Reading a nanobody against a bacterial reductase domain, one trial at a time

The target is the catalytic N-terminal domain of a pyrroline-5-carboxylate reductase from Actinomycetes, an enzyme family known for making proline. The binder is a nanobody, a single antibody domain that mostly makes contact through three loops, CDR1 to CDR3. Structures and outcomes alike are computed: each verdict condenses how a structure prediction model sees the interface, and nothing here was measured in a laboratory. Whether any of these designs really binds is unknown. Residues are numbered sequentially along each chain, not by an antibody scheme.

Target sequence: MRIGILGAGVMADALGTRWAAAGHELMVAGRTAEKAHALAQKWGGHAGDFREAAAFGDVVLIAVLYQGMSATLAEIGDALRGKPVIDCNNPVEVDRFTLVTAPGRAMARDIQDATGGQVVKAFNLCHARVWEMAPPLFDGRRLAVPYCTDHPAAAAVARQLIGDVGGEPVPVGDLRHAHNLEAMAAIVISLLFGGRDPSTVFNLVDAHPPT

Starting nanobody sequence: DVQLVESGGGLVQAGGSLRVSCAASGRTSRIILMGWFRQAPGKEREFVAAIDYFTSKTYYADSVKGRFTISRDSAKNTVYLQMNSLKPEDTAVYYCAAATPKGFRKFLNNGGADYWGQGTQVTVSS

The two are predicted to dock like this:
Amino acid sequence: MRIGILGAGVMADALGTRWAAAGHELMVAGRTAEKAHALAQKWGGHAGDFREAAAFGDVVLIAVLYQGMSATLAEIGDALRGKPVIDCNNPVEVDRFTLVTAPGRAMARDIQDATGGQVVKAFNLCHARVWEMAPPLFDGRRLAVPYCTDHPAAAAVARQLIGDVGGEPVPVGDLRHAHNLEAMAAIVISLLFGGRDPSTVFNLVDAHPPT
Amino acid sequence: DVQLVESGGGLVQAGGSLRVSCAASGRTSRIILMGWFRQAPGKEREFVAAIDYFTSKTYYADSVKGRFTISRDSAKNTVYLQMNSLKPEDTAVYYCAAATPKGFRKFLNNGGADYWGQGTQVTVSS
């Protein structure tokens, strides 16, 4: 399918590289035309401005940082209305590692409300380099990618794109759960900035040892 | 529709302070920027301040920087403009204003807004 990518950073590179390898057609936009052009050349895809990339996609990845969200949405106008939109953003300020959103609100919900896009919260819980592992296997299992959305059609697109990067799609409900996923990311980021080994963050151990 | 309702205007002596507020109601889901414009008698409406809903970044006209502070109570969908060190030149009708993504840059470039309140009078006496 056609994938519009808004942002030319590390997450866009990691996911876009895997999606290009899976045979998807990509258009990327970034603040620096040179970064977007370099990624497009790497993938055999296209570079454009934010509006062009948003219009190009059957699905759009929003991979800009939260600090640039309003300016990006202003540039794309109504191009996301009715489209599946993957939001991988973490709206976490790094001074106190708290969410910048209104209490009880998720940035994914705010994006959906502002754009009319069918937003899926996904890919927000691990470092971009995980997707370079092709596939990311841990104990012989694909890495779980929790996702949530209000829209079954967008869920189907997200499941395909998560599978295409080698992840295991795990539905966690409707978009009300995006706040939970963003809050988890705030804690993970806080622990990692404190110098914790990533392999020891959130260990859900089996209480029933082998018999 | 979006309704913007200002309050807190009035008369104040030069050097004094005043706080105006704006409550947004109705179909507010597309608003990403709220703020204030003002219009003095015989002058064009001009940008004063704005706050971004995604980032809480604030923007100010040069004429008010360091004297005015915009803030937001996200739980009440309300923005405030704290106006300190007021001058007679600040006398105007202050309009609450809001923008959707389409109006975001127009708002910040003093080109107007997607939604307007009715205005509240601020008068700064000698």

In the starting model, the nanobody lies against target helices that carry M69, S70, L73 and D110. In CDR2, F54 covers an oily patch around M69, L73, M107 and I111, while D52 hydrogen-bonds to S70 and T55 rests on Y66 and Q67. In CDR3, P101 meets L73, F104 sits against S70 and A74, and K102 and R105 form salt bridges with D78 and E75. In CDR1, S29 touches D113, I32 touches S70, and R30 pairs with D78 despite the nearby positive charge of R81. Each trial below alters the parent sequence, meaning the best design so far.

Problem 1. The substitutions are F54L in CDR2 and P101V in CDR3. F54 spreads over the target's M69, S70, L73, M107, D110 and I111; P101 touches L73. Does trimming the large ring help or hurt?

Solution 1. The result is a far better predicted binder, and it becomes the parent sequence. L54 now rests only on the target's D110, and V101 keeps L73. Elsewhere, the side chain of S56 gains a hydrogen bond to the backbone of V100, while R30 loses its salt bridge with D78 and I32 its packing on S70. The new bond may help, but the contacts shrink overall and do not explain so large a gain.

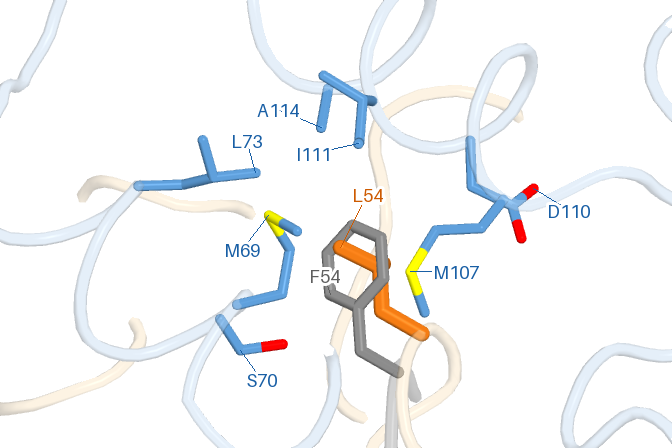
Close-up of F54L, with the old side chain in gray, the new one in orange and the target's residues, including M69, L73, M107 and D110, in blue. Throughout, dashed lines are the polar contacts of just the one model drawn; the text follows the consensus of the predictions, so the two can differ.

Problem 2. Three substitutions come together: I32V in CDR1, S56L in CDR2 and V101Y in CDR3. I32 lightly touches the target's S70 and A114, S56 bonds to the backbone of V100, and V101 packs against L73. Can the interface absorb all three?

Solution 2. This is a far poorer predicted binder, so the parent sequence stays. The model finds no placement it trusts, which leaves no new contacts to read. One likely factor is that leucine's side chain cannot hydrogen-bond, so the link to V100 cannot survive.

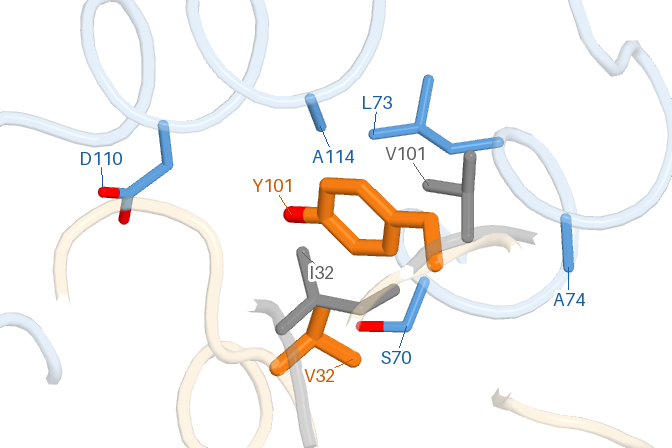
Close-up of V101Y and I32V beside the target's S70, L73, A74, D110 and A114.

Problem 3. Now I32E in CDR1, T55L in CDR2 and R105N in CDR3. I32 lies lightly near the target's S70 and A114, T55 packs on Q67, and R105 forms a salt bridge with E75. What follows when charge is added at one site and removed at another?

Solution 3. The model again loses confidence in where the nanobody sits, and the variant is a far poorer predicted binder. The parent sequence is kept. Asparagine is neutral and cannot hold the salt bridge with E75, which may contribute, though the three changes cannot be separated.

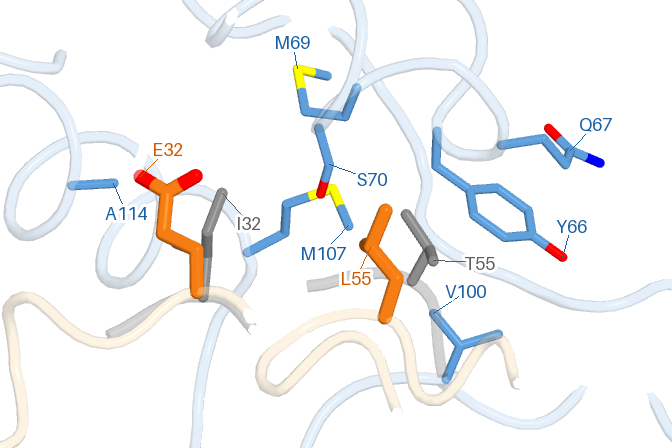
Close-up of T55L and I32E, the variant laid onto the earlier design's pose, near the target's Y66, Q67, S70, V100 and A114.

Problem 4. Two substitutions fall in CDR2: T55V and K57S. T55 packs on the target's Q67, whereas K57 has no steady contact with the target. Is such a modest pair harmless?

Solution 4. Not quite: this is a poorer predicted binder, and the parent sequence remains. V55 shifts to the target's Y66, and S57 still touches nothing steadily. Valine lacks threonine's hydroxyl, which fits the move away from polar Q67, but whether that move causes the setback is unclear.

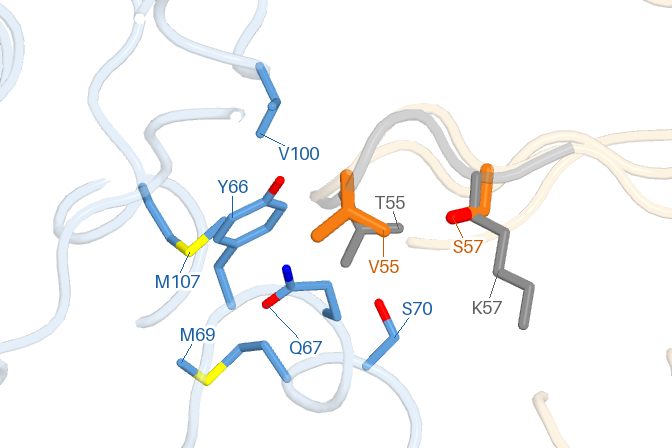
Close-up of T55V and K57S near the target's Y66, Q67, M69 and V100.

Problem 5. This trial combines D52S and S56A in CDR2 with F104Y in CDR3. D52 hydrogen-bonds to the target's S70, S56 bonds to the backbone of V100, and F104 packs on S70, A71 and A74. Which way does the prediction move?

Solution 5. It moves sharply down, to a far poorer predicted binder, and the parent sequence is unchanged. No trusted placement emerges. Alanine cannot replace the side-chain hydrogen bond of S56, a plausible part of the loss; the trial does not show what D52S or F104Y does alone.

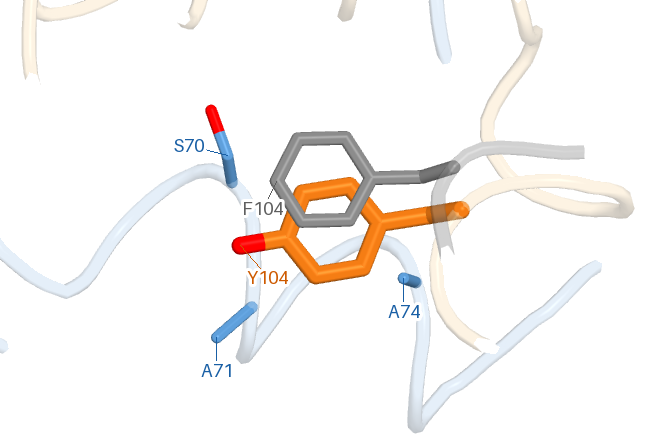
Close-up of F104Y beside the target's S70, A71 and A74.

Problem 6. The substitutions are R30H in CDR1, with V101W and F104L in CDR3. R30 sits near the target's R81, a like charge; V101 packs on L73; F104 packs on S70, A71 and A74. Does a large ring at 101 make up for losing one at 104?

Solution 6. The prediction says no. The variant is a far poorer predicted binder with no dependable placement, and the parent sequence carries on. Tryptophan is much bulkier than valine and may not fit against L73, although the other two changes could share the blame.

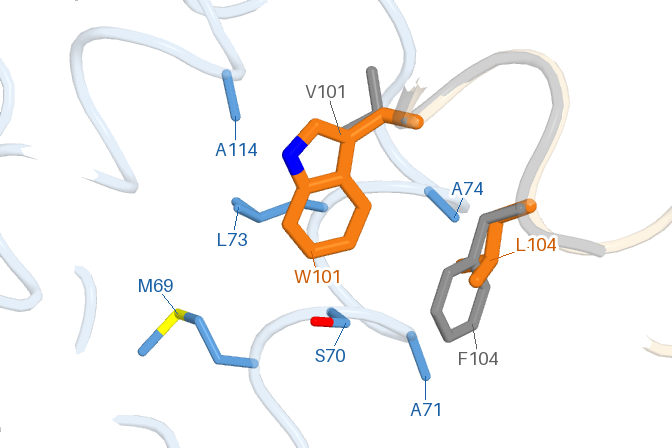
Close-up of V101W and F104L, the variant laid onto the earlier design's pose, near the target's S70, A71, L73 and A74.

Problem 7. Here I32V in CDR1 joins T55M and S56G in CDR2. I32 brushes the target's S70 and A114, T55 packs on Q67, and S56 bonds to the backbone of V100. How much depends on these side chains?

Solution 7. Together, apparently a great deal: this is a far poorer predicted binder, and the model cannot settle its position. The parent sequence stands. Glycine has no side chain to reach V100 with, so that hydrogen bond is probably one of the losses.

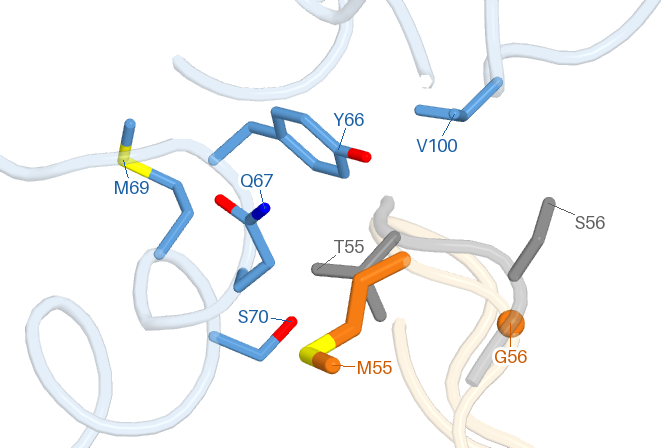
Close-up of T55M and S56G near the target's Y66, Q67, M69 and V100.

Problem 8. CDR2 takes both substitutions, D52N and T55Y. D52 hydrogen-bonds to the target's S70, and T55 packs on Q67. Asparagine can still hydrogen-bond, and tyrosine offers more surface. Is that enough?

Solution 8. The pair yields a far poorer predicted binder without a reliable placement, so the parent sequence holds. Tyrosine is much larger than threonine and may crowd the surface near Q67, but the loss of negative charge at 52 could matter as well.

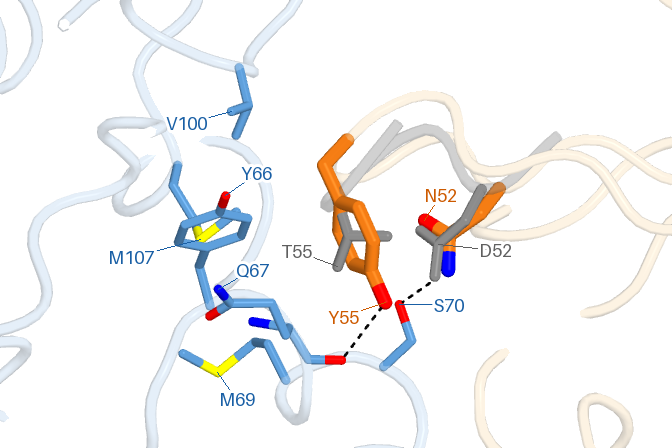
Close-up of T55Y and D52N near the target's Y66, Q67, M69 and S70.

Problem 9. The substitutions are Y53H and S56D in CDR2 and R105V in CDR3. Y53 only grazes the target's D110, S56 bonds to the backbone of V100, and R105 forms a salt bridge with E75. What becomes of these links?

Solution 9. The variant is a far poorer predicted binder, and the parent sequence is retained. This time the contacts can be read: H53 has none that is steady, D56 merely skims V100 without the hydrogen bond, and V105 lightly meets A74. Uncharged valine cannot pair with E75, which probably accounts for part of the drop.

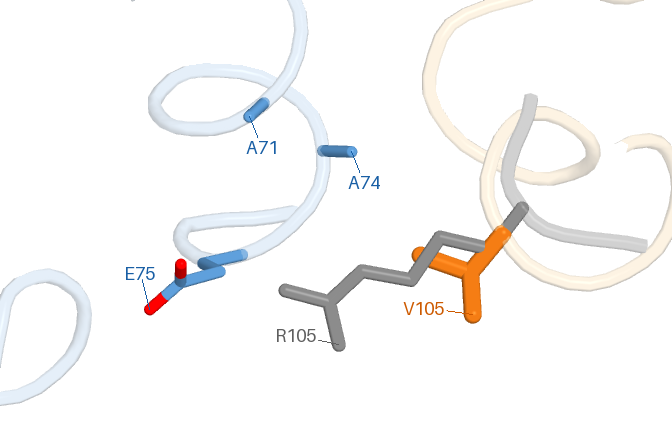
Close-up of R105V beside the target's A71, A74 and E75.

Problem 10. Two conservative substitutions are made, S29T in CDR1 and L54V in CDR2. S29 packs on the target's D113 and L54 on D110. Could changes this small make a real difference?

Solution 10. They do, giving a far poorer predicted binder; the parent sequence is not replaced. Yet T29 still packs on D113, and V54 touches M69 and M107 as well as D110. The contacts widen while the prediction falls, so they do not explain the result.

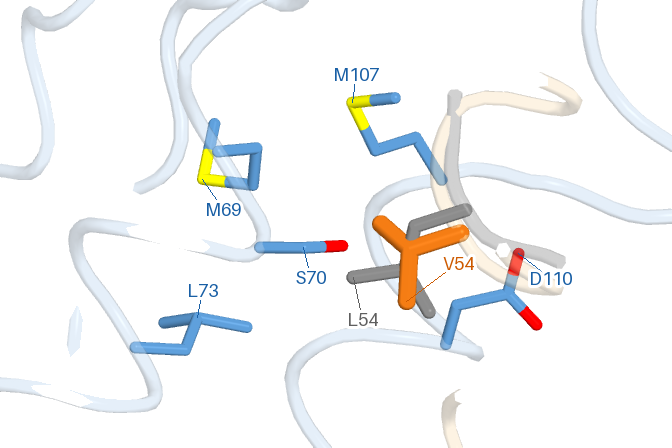
Close-up of L54V near the target's M69, S70, L73, M107 and D110.

Problem 11. This trial sets S56N in CDR2 beside F104Y and N109Q in CDR3. S56 bonds to the backbone of the target's V100, F104 packs on S70, A71 and A74, and N109 has no steady contact. What does the prediction make of the trio?

Solution 11. It is a better predicted binder, and it becomes the parent sequence. N56 keeps the hydrogen bond to V100's backbone, Y104 keeps all three of its neighbors, and Q109 remains without contact. Asparagine is still polar and tyrosine still aromatic, which likely explains why nothing is lost; the contacts do not show where the gain arises.

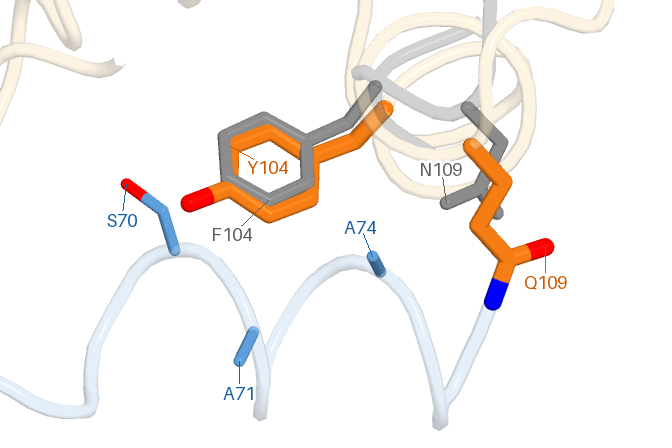
Close-up of F104Y and N109Q near the target's S70, A71 and A74.

Problem 12. T55V in CDR2 is paired with G111L in CDR3. T55 packs on the target's Q67, and G111 makes no steady contact. L54 now rests on M69 and D110. Does the pair shift the balance?

Solution 12. Hardly: it is about as good a predicted binder as before, and the parent sequence stays in place. V55 moves to the target's M69, L111 touches nothing steadily, L54 adds S70, and N56 loses its bond to V100. The gained oily contact may offset the lost polar one.

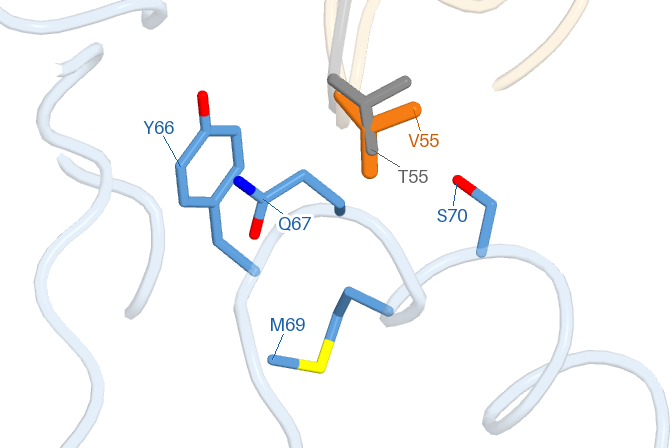
Close-up of T55V near the target's Y66, Q67, M69 and S70.

Problem 13. The substitutions are I32T in CDR1, L54M in CDR2 and Y104L in CDR3. I32 lightly touches the target's S70 and A114, L54 packs on M69 and D110, and Y104 on S70, A71 and A74. Can a longer side chain at 54 pay for a lost ring at 104?

Solution 13. This is a far poorer predicted binder, and the parent sequence survives. M54 does reach further, to the target's M69, L73, M107 and D110, and V101 gains A74 and A114. But L104 keeps only S70, T32 only grazes S70, T55 loses Q67, and K102 comes near the like-charged R81. Leucine has no aromatic ring, which may be why the contact at 104 narrows.

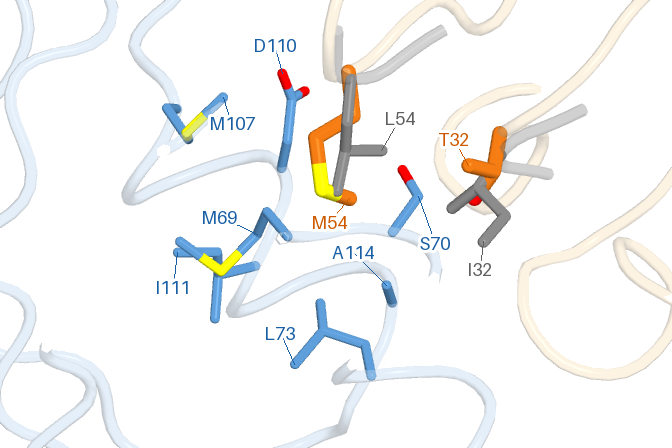
Close-up of L54M and I32T near the target's M69, S70, L73, M107 and D110.

Problem 14. R30S in CDR1 accompanies Y104P in CDR3. R30 sits close to the target's like-charged R81, and Y104 packs on S70, A71 and A74. Does easing the repulsion outweigh the change at 104?

Solution 14. It does not appear to. The variant is a far poorer predicted binder, the model offers no firm placement, and the parent sequence continues. Proline is smaller than tyrosine and not aromatic, so it probably cannot cover the same surface.

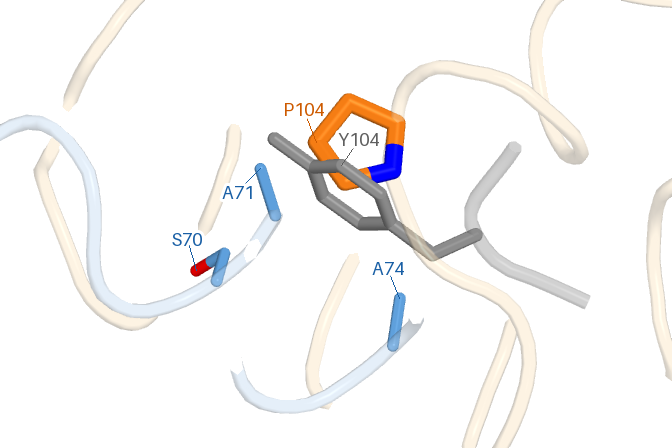
Close-up of Y104P, the variant laid onto the earlier design's pose, beside the target's S70, A71 and A74.

Problem 15. Both substitutions are in CDR3: V101Y and Y104R. V101 packs on the target's L73, and Y104 on S70, A71 and A74. Does it matter that the ring moves to 101 and a charge takes its place at 104?

Solution 15. As a pair they give a far poorer predicted binder with no trusted placement, and the parent sequence is untouched. Arginine puts a positive charge where an aromatic ring met two small, nonpolar alanines, a likely mismatch, though V101Y may also do harm.

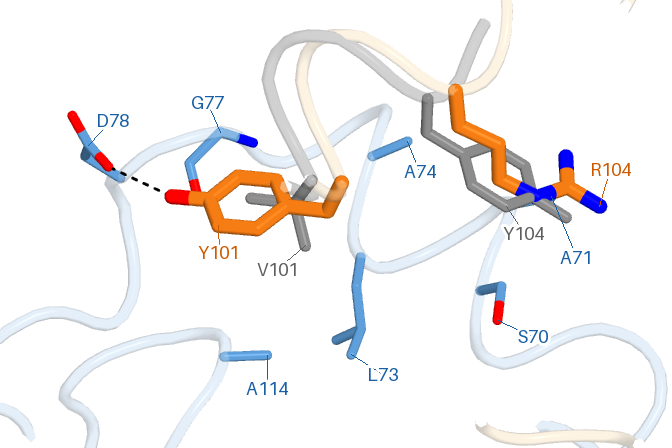
Close-up of V101Y and Y104R near the target's S70, A71, L73, A74 and D78.

Problem 16. The substitutions are R30V in CDR1, L54F in CDR2 and Y104E in CDR3. R30 is near the target's R81, L54 packs on M69 and D110, and Y104 on S70, A71 and A74. L54F restores the starting residue. Does the combination work?

Solution 16. It is a far poorer predicted binder, its position is unresolved, and the parent sequence persists. Glutamate brings a charge and no ring to the surface around A71 and A74, which probably suits it badly; the share due to F54 cannot be told.

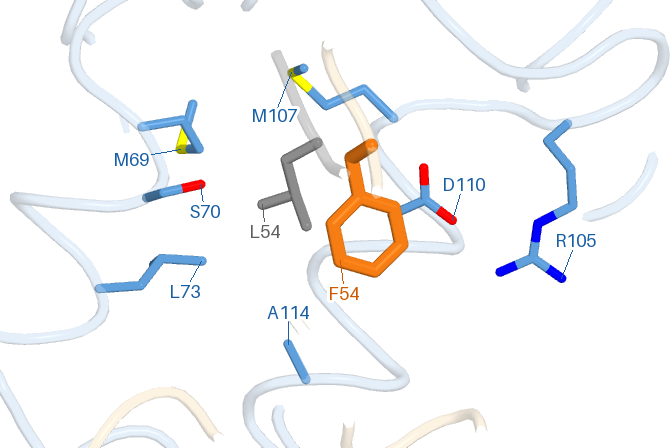
Close-up of L54F, the variant laid onto the earlier design's pose, near the target's M69, S70, L73, M107 and D110.

Problem 17. S29T and R30P alter CDR1, and D52E alters CDR2. S29 packs on the target's D113, R30 lies near R81, and D52 hydrogen-bonds to S70. Will the longer acid keep its bond, and will that suffice?

Solution 17. The bond is kept, yet this is a far poorer predicted binder, and the parent sequence remains. E52 also packs on the target's S70, and T55 gains Y66. In CDR1, T29 has no steady contact and P30 only grazes D113 and A114. The weakened CDR1 contact may be the cause, but the trial cannot isolate it.

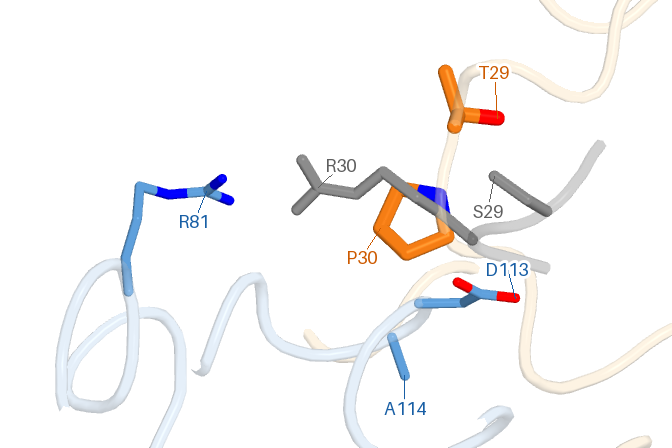
Close-up of R30P and S29T near the target's R81, D113 and A114.

Problem 18. I32K in CDR1 is joined by Y104F in CDR3. I32 lightly touches the target's S70 and A114, and Y104 packs on S70, A71 and A74. Phenylalanine keeps the ring but drops the hydroxyl. Is the pair tolerated?

Solution 18. The prediction is of a far poorer binder with no confident placement, and the parent sequence is kept. Since F104 also occupied the earlier parent sequence, suspicion leans toward the charge lysine brings in place of oily isoleucine, but nothing here proves it.

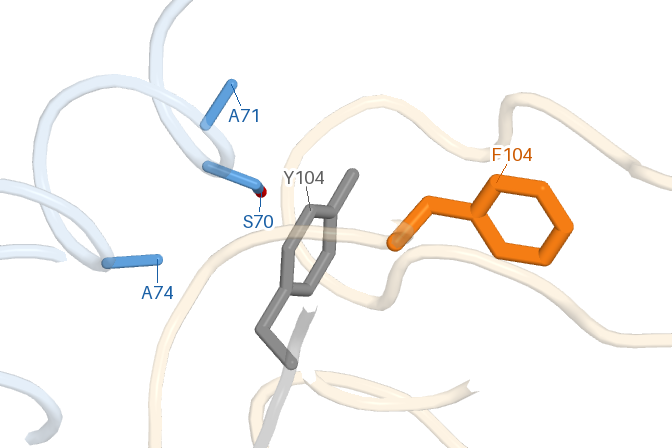
Close-up of Y104F, the variant laid onto the earlier design's pose, beside the target's S70, A71 and A74.

The best design overall is the product of trial 11. It differs from the start by F54L, S56N, P101V, F104Y and N109Q, and is a far better predicted binder than the starting design.

Final nanobody sequence: DVQLVESGGGLVQAGGSLRVSCAASGRTSRIILMGWFRQAPGKEREFVAAIDYLTNKTYYADSVKGRFTISRDSAKNTVYLQMNSLKPEDTAVYYCAAATVKGYRKFLQNGGADYWGQGTQVTVSS

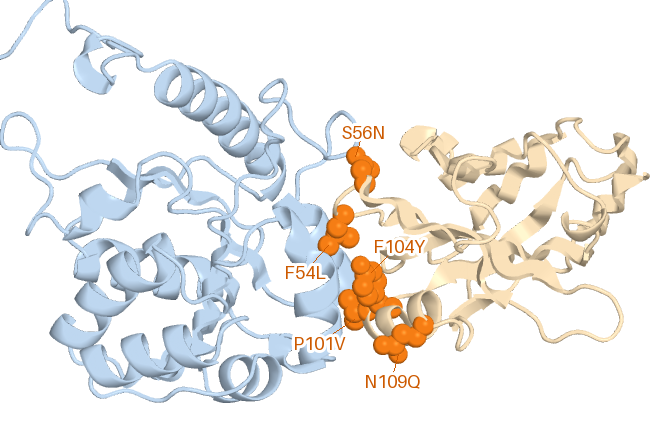
The whole final complex, with the target in pale blue, the binder in pale orange and the side chains that differ from the start as orange spheres.

What does this target want from a binder? The predictions favor a compact oily residue at binder position 54, facing the target's M69 and D110. Leucine does best there; valine, methionine and a return to phenylalanine all appear in far poorer variants, always with other changes. Wider contact at 54 is no guarantee of a better prediction.

At 56, they favor a small polar side chain that can hydrogen-bond to V100's backbone. Serine and asparagine do this, while leucine, alanine, glycine and aspartate all sit in far poorer combinations. The bond is not decisive alone, since trial 12 loses it and holds level.

At 104, an aromatic ring suits the surface formed by S70, A71 and A74. Tyrosine is in the best design and phenylalanine in the earlier parent sequence; leucine, proline, arginine and glutamate are best avoided. At 101, compact valine suits L73, whereas tyrosine and tryptophan come only with far poorer predictions.

Aspartate at 52 is worth keeping for its bond to S70: serine, asparagine and even glutamate accompany large losses. Threonine at 55 is a sound choice beside Q67; valine gives mixed results, and larger residues fare far worse in company. S29 near D113 and I32 near S70 and A114 are also safer left alone, as is R105, although its salt bridge with E75 is not a steady feature of the final model. Because most substitutions were tried together, these are leanings of the predictions, not proven rules.